# Reading an antibody interface on a DUF2171 protein

The surface this antibody Fv covers is made mostly of loops, with a stretch of helix and a few strand residues alongside. It belongs to a DUF2171 domain-containing protein from Hyphomicrobiales.

Target sequence: MASASQIREHMDVISSDKKTVGKVDHMEGTDKIKLTKQSSPDGQHHHFIPMSWVDHVDQHVHLNKSGADVTLHWQHGRQ

Starting design: VH: QVQLVQSGAEVKKPGASVKVSCKAFGYTFTEYAIHWVRQAPGQGLEWVGWIYAGIGSTNYAQKFQGRVTMTRDTSISTAYMELSRLRSDDTAVYYCARARLPTYAFDIWGQGTMVTVSS VL: DIQMTQSPSSVSASVGDRVTIACRASESTSVFVNWYQQRPGKAPQLLIYADTVLQSGVPSRFSGSGSGTDFTLTINSLQPEDFATYYCQQVFRLPWTFGGGTKLEIK

Here is the predicted structure of the unmutated complex.
Amino acid sequence: MASASQIREHMDVISSDKKTVGKVDHMEGTDKIKLTKQSSPDGQHHHFIPMSWVDHVDQHVHLNKSGADVTLHWQHGRQ
Amino acid sequence: QVQLVQSGAEVKKPGASVKVSCKAFGYTFTEYAIHWVRQAPGQGLEWVGWIYAGIGSTNYAQKFQGRVTMTRDTSISTAYMELSRLRSDDTAVYYCARARLPTYAFDIWGQGTMVTVSS
Amino acid sequence: DIQMTQSPSSVSASVGDRVTIACRASESTSVFVNWYQQRPGKAPQLLIYADTVLQSGVPSRFSGSGSGTDFTLTINSLQPEDFATYYCQQVFRLPWTFGGGTKLEIK
């Protein structure tokens, strides 16, 4: 299992079907990856990826969810 | 239920301005962006810009920068698009649409407002 | 800006036919695509979002797929109400551009 300590600012987050779904802003605690606003489709939302969706980490964060599944279920934060 | 209702058709002369309204019903207006999309007669869809109803921030397509202003009045759940210095190629139906979250699709559209620019 | 090239611009087909409409993005890999149906004189209506997911109330004869820069809308067993214009839209980066449209006409 991937560890929260492997997750670094600016890493691309890649779906299982190889779509870039955003860039890491920082870890929110140990269980959620906060994505940058700038990497969101409208440039206005921080989206959050639970660590349970992470398959493995190299230069990128690789998810076990398709791009569609990510966009259907990811959360967004106020501000 | 959930719907967007737009103001009526407008006929304008070149050089004038037009302001189209878009009133939201059945959802929390301030939680979503309203996008504006236009369609010239017989043509495709062209994105004009968006306004986030809650904070009032805007983003305009480069083509309209300097001529379009998007505003809203949260007390009546209404978004506005004003287009200035009209010319004949601004003749189009103007739609407002809600961008849904978290998937960023236009799931609710207004009925459209025909704006005709002619001398 | 990301351009969306949609083809064909029009197609004639009969009720019961299978039709495939293509949309190509000018940039690779990260594009998410929505599909809209517009009947004459009406506002567009959302059919498909996130490449493949049907909007609530859309019949299962519609399907979407996509890979890299290439996206498709497929309509199996056309019905009379399906004769309309169809638009793809990318929602990866502003401005959220539309394809040029495909007019589906009865043969």

All structures and binding effects described here come from computation, not from measurement. Numbering runs sequentially along each chain, with no antibody numbering scheme. Binder residues are marked heavy or light, and unmarked residues belong to the target. Each variant is built on the running best, initially the starting design, and compared with it.

## Heavy Y52N + heavy T103F

Heavy Y52 in CDR-H2 lies against the target's D42, Q44 and H45, hydrogen bonding to D42 and H45. Heavy T103 in CDR-H3 rests on L72. What does heavy Y52N + heavy T103F do to affinity?

It lowers predicted affinity sharply, and no reliable pose emerges. Asparagine may be too short to replace the tyrosine, or phenylalanine too bulky beside L72, but their effects cannot be separated.

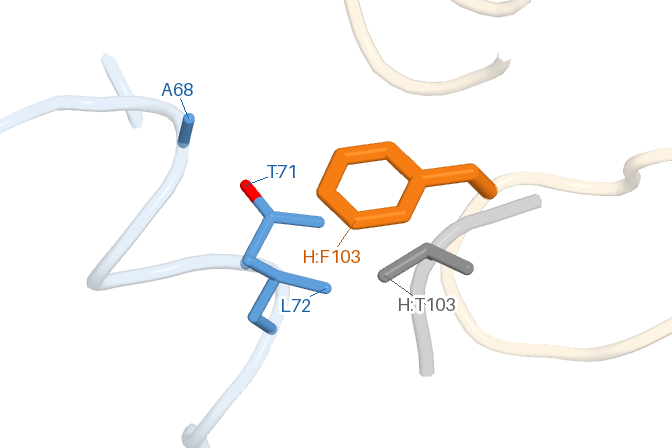
Heavy T103F near target A68, T71 and L72, with the old side chain gray, the new one orange and target residues blue. Each close-up shows one of several predicted models, with close polar atoms joined by dashes; only those that persist from model to model count as bonds in the text.

## Light T29L + light L94G

Light T29 in CDR-L1 only grazes K18, K19 and T20, while light L94 in CDR-L3 leans on D42. Does light T29L + light L94G bring a gain in affinity?

No, computed affinity falls steeply. The complex is too uncertain for its contacts to be read. Glycine removes a contacting side chain and may loosen the loop, though either edit could be responsible.

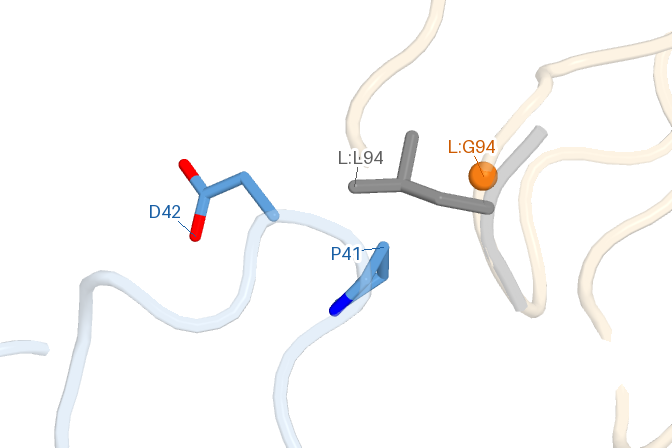
Light L94G beside target P41 and D42.

## Heavy P102S

Heavy P102 in CDR-H3 sits against W74 and hydrogen bonds to it through its own backbone. Would heavy P102S make a stronger or a weaker binder?

Weaker, by prediction. Serine keeps the backbone bond but loses the packing. Heavy T103 picks up T71, while heavy L101 loses its contact with H45 and heavy Y104 its hydrogen bond to that residue. Proline probably supplies both a nonpolar surface for the tryptophan and a loop shape that positions its neighbors.

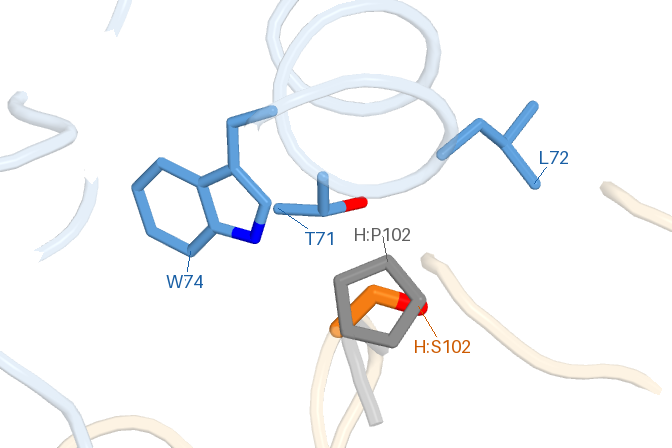
Heavy P102S with target T71, L72 and W74.

## Heavy Y52F

Heavy Y52F removes just the hydroxyl from the tyrosine that touches Q44 and hydrogen bonds to D42 and H45. Is there any binding penalty?

Yes, a penalty is predicted. No dependable pose shows why, but since the ring remains, the hydroxyl seems useful against this polar loop.

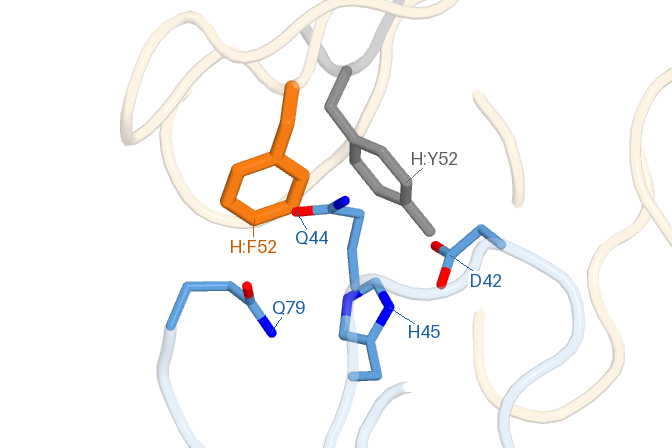
Heavy Y52F among target D42, Q44, H45 and Q79.

## Heavy Y104E

Heavy Y104 in CDR-H3 nestles against P41, D42 and H47, with hydrogen bonds to H45 and H47. True or false: heavy Y104E strengthens binding?

False; modelled binding gets much weaker, and the antibody cannot be placed with confidence. Glutamate gives up the broad ring and would bring a negative charge near D42, both plausible costs.

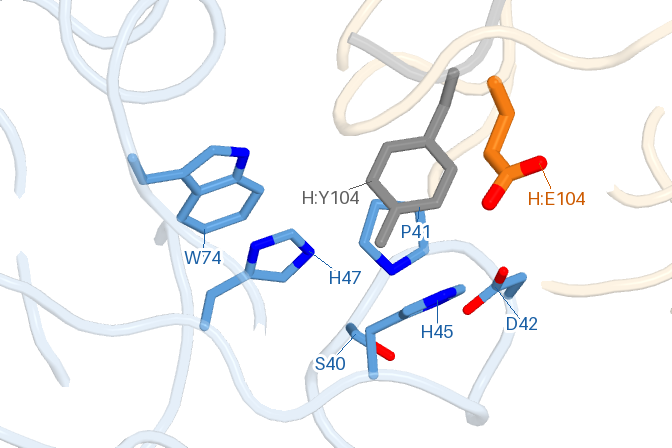
Heavy Y104E laid onto the earlier design's pose, with target S40, P41, D42, H45, H47 and W74.

## Light L94G

Suppose light L94G is introduced alone, removing the leucine side chain that meets D42. What happens to binding?

Binding is expected to decrease, and the pose is uncertain. Lost packing or a floppier CDR-L3 could explain it. The drop is smaller than with light T29L included, suggesting that the other edit adds a cost in that pair.

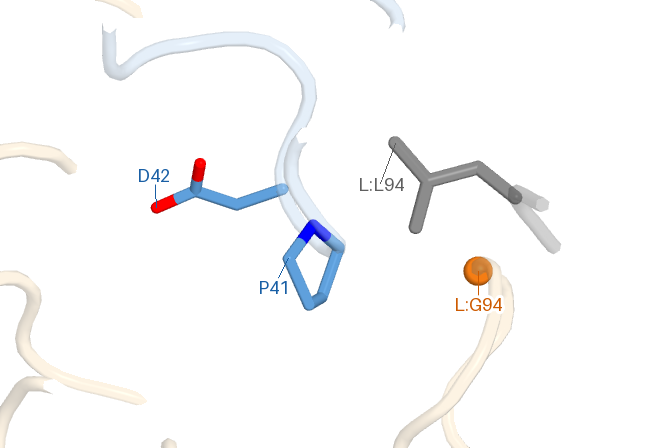
Light L94G with target P41 and D42.

## Light F92R

Light F92 in CDR-L3 makes only glancing contact with T20, S40 and P41. What does light F92R do to affinity?

It raises predicted affinity, and this variant becomes the running best. The arginine merely brushes Q38, S39, S40 and P41. Nearby, light V31 trades its backbone bond to K19 for packing against K19, G67 and T71, while light F32 lets go of K19 and G67. A flexible polar side chain may suit this polar rim better than a little-used ring, though the contacts offer no clear explanation.

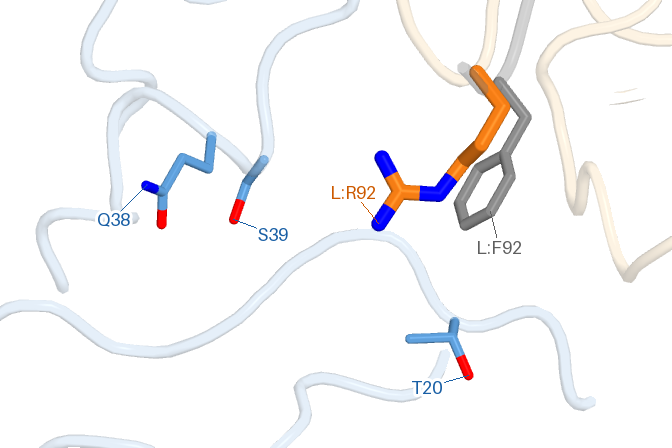
Light F92R near target T20, Q38 and S39.

## Heavy S57D + light V91I

Heavy S57 in CDR-H2 scarcely reaches Q44, and light V91 in CDR-L3 scarcely reaches P41. Is heavy S57D + light V91I a gain-of-affinity pair?

Yes, computed affinity improves, and both edits join light F92R in the running best. The aspartate forms a salt bridge with R78, the isoleucine settles against P41, and heavy Y52 gains a hydrogen bond to D42. Charge pairing and a snugger nonpolar fit could each help, but neither edit is tested alone.

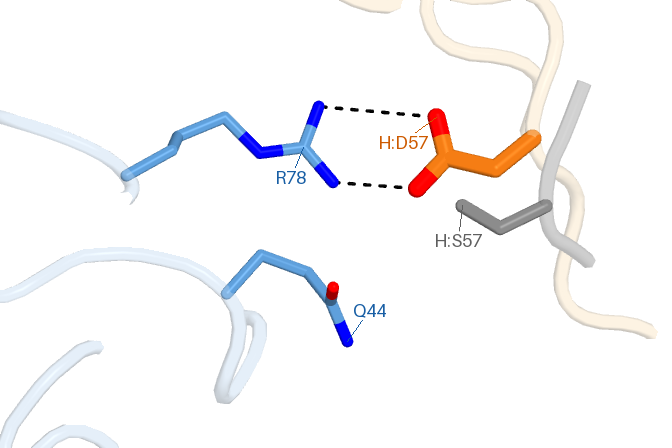
Heavy S57D with target Q44 and R78.

## Light L94E

Light L94 still rests against D42. If light L94E were made, would the binder be stronger or weaker?

Weaker, as modelled. Glutamate keeps the contact with D42, while heavy I55 loses its contact with R78. Placing two acidic side chains together is probably unfavorable. Taken with the glycine result, this suggests the position prefers uncharged bulk.

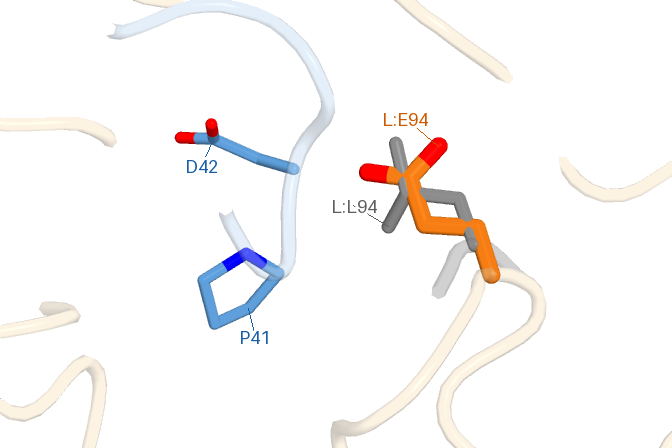
Light L94E next to target P41 and D42.

## Light W96I

Light W96 in CDR-L3 covers P41 and D42 and hydrogen bonds to the backbone of P41. Any binding penalty from light W96I?

Yes, a large predicted one, with no trustworthy pose. Isoleucine has neither the flat face of the indole ring nor its NH donor, so it likely cannot hold this loop in the same way.

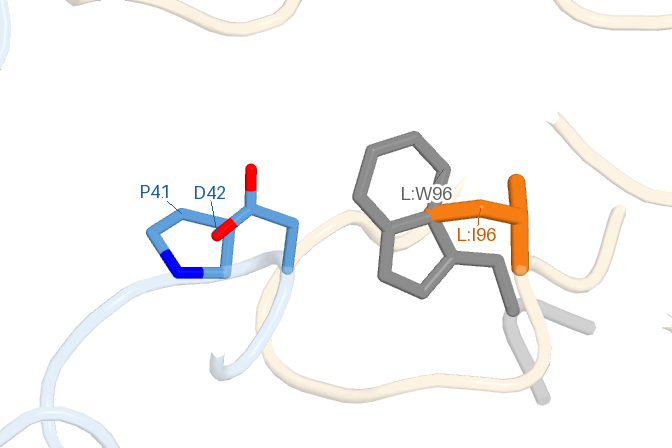
Light W96I alongside target P41 and D42.

## Heavy A105D

Heavy A105 in CDR-H3 has no lasting contact with the target. True or false: heavy A105D strengthens binding?

True, predicted binding improves, and the edit is carried into the running best. The aspartate makes no consistent contact either. Elsewhere, light V31 swaps packing on K19 for its earlier backbone bond, and light F32 regains K19 and G67. Heavy P102 loses a contact with L72, and heavy Y104 its hydrogen bond to H45. An indirect effect on loop shape is possible, but these mixed shifts do not explain the gain.

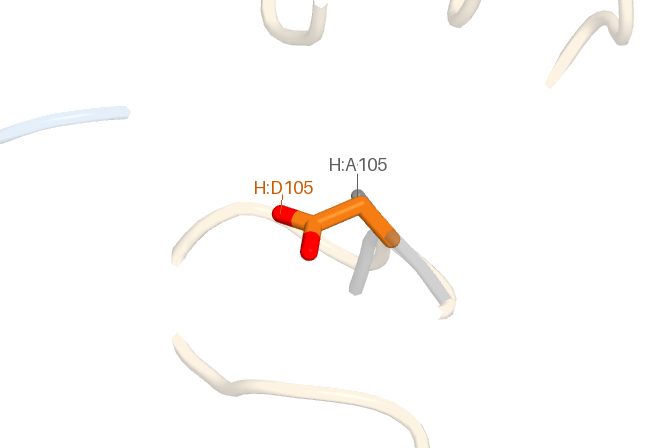
Heavy A105D, with no target residue close enough to draw.

## Light F32E + light I91S

Light F32 in CDR-L1 lies across K19, G67 and T71, and light I91 touches P41. What happens to binding with light F32E + light I91S?

Computed binding decreases greatly. Glutamate forms a salt bridge with K19, hydrogen bonds to T71 and touches G67 and A68, while serine hardly reaches P41. Neighboring contacts rearrange: light T29 gains a backbone bond with T20, for instance, and light S30 loses its hold on K19 and T20. The new polar bonds may not repay the loss of nonpolar surface and the cost of stripping water from a charge. Each edit's share is unknown.

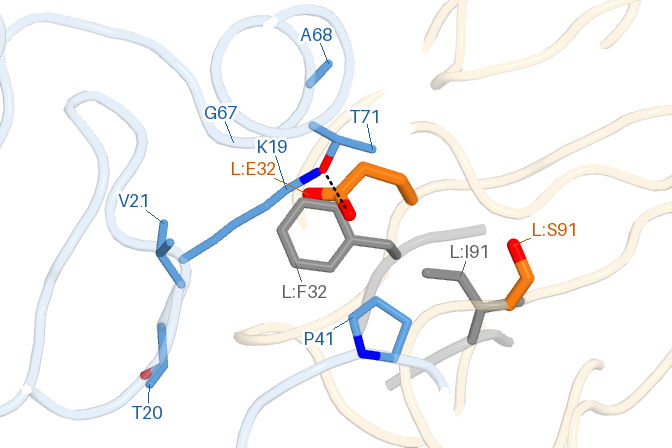
Light F32E + light I91S amid target K19, T20, V21, P41, G67, A68 and T71.

## Heavy D57E + heavy Y104T

Heavy D57 pairs with R78, while heavy Y104 contacts P41, D42 and H47 and hydrogen bonds to H47. What does heavy D57E + heavy Y104T do to affinity?

It lowers modelled affinity severely, leaving the pose unresolved. Losing the tyrosine is the likelier cause, given the result for heavy Y104E, although the longer acid could also fit R78 less well.

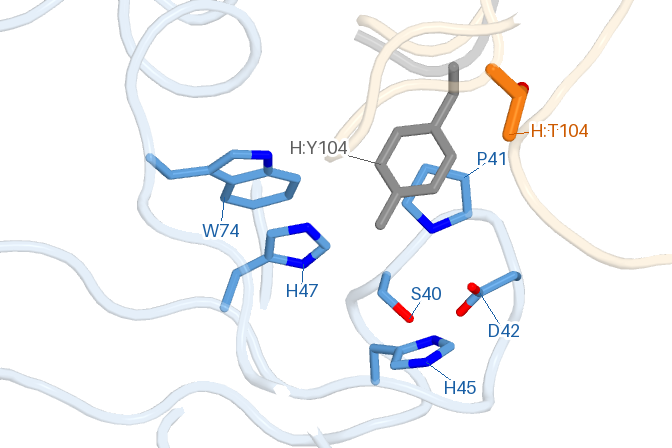
Heavy Y104T with target S40, P41, D42, H45, H47 and W74.

## Light I91F

Light I91 presses against P41. Is light I91F a gain-of-affinity edit?

No, it reduces predicted affinity. The ring reaches T71 as well as P41, and heavy W50 adds contacts with D42 and H45. However, heavy L101 loses H45, light A50 loses A68, and light R92 loses a hydrogen bond to the T20 backbone. The larger side chain may nudge the rest of the interface out of place.

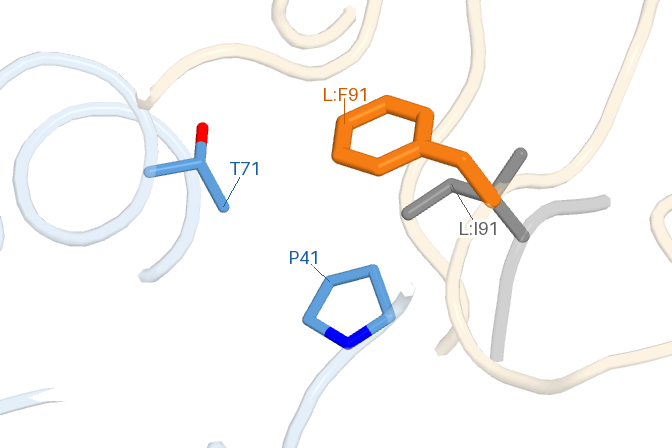
Light I91F near target P41 and T71.

## Heavy P102Y

Heavy P102 holds W74 through packing and a backbone hydrogen bond. Would heavy P102Y give a stronger or a weaker binder?

Much weaker, by prediction. The backbone bond survives, but tyrosine lies against H76 instead of W74. Heavy L101 loses H45, light S30 loses K19, and light V53 loses L72. As with serine, the backbone bond alone seems insufficient without proline's compact, rigid ring.

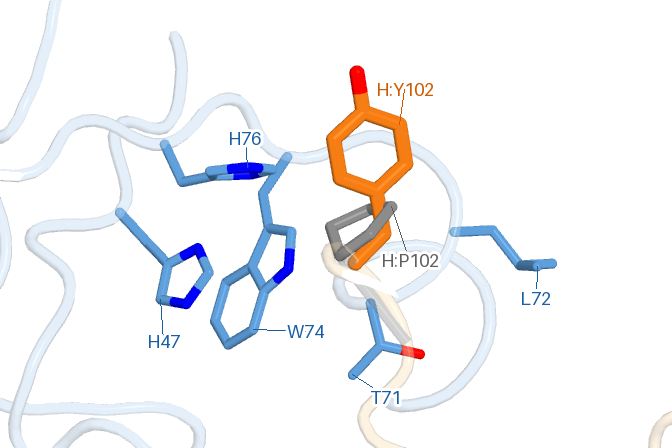
Heavy P102Y among target H47, T71, L72, W74 and H76.

## The overall best design

The best design carries heavy S57D + heavy A105D + light V91I + light F92R. It is predicted to bind far better than the starting design, and its interface is modelled with confidence.

Final design: VH: QVQLVQSGAEVKKPGASVKVSCKAFGYTFTEYAIHWVRQAPGQGLEWVGWIYAGIGDTNYAQKFQGRVTMTRDTSISTAYMELSRLRSDDTAVYYCARARLPTYDFDIWGQGTMVTVSS VL: DIQMTQSPSSVSASVGDRVTIACRASESTSVFVNWYQQRPGKAPQLLIYADTVLQSGVPSRFSGSGSGTDFTLTINSLQPEDFATYYCQQIRRLPWTFGGGTKLEIK

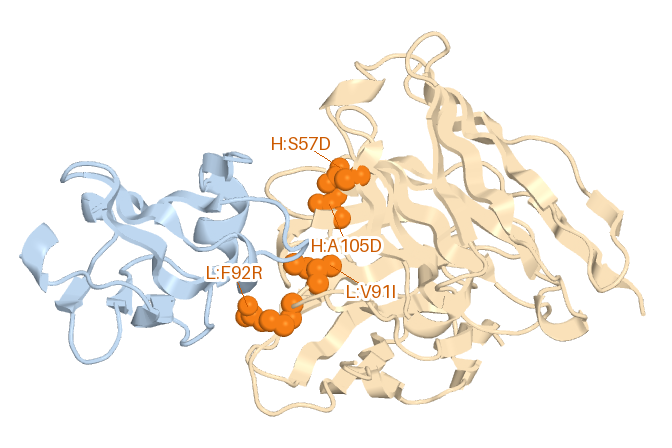
The whole final complex, with the target pale blue, the binder pale orange and side chains that differ from the start as orange spheres.

## What this target wants from a binder

The predictions favor aromatic side chains with hydrogen-bond donors around the target's P41 to H47 stretch: heavy Y104, light W96 and heavy Y52, although the last shows only packing, on H45 and R78, in the final model. Medium-sized nonpolar residues complete this patch, with light I91 on P41 and light L94 on D42. Proline is preferred at heavy 102 against W74, and light F32 spans K19 and the helix at G67 and T71.

Around these contacts, the favored design is polar. Heavy D57 pairs with R78, light D51 pairs with K19, and light R92 bonds to the T20 backbone. Aspartate is also favored at heavy 105, apparently indirectly. Heavy D57 and light I91 improve on the original residues as a pair, and light D51 is never varied.

The predictions argue against removing the central rings, replacing the CDR-H3 proline, putting an acid or a glycine against D42, or enlarging light 91 to phenylalanine. They also caution against trading nonpolar packing for polar bonds, even when a new salt bridge appears.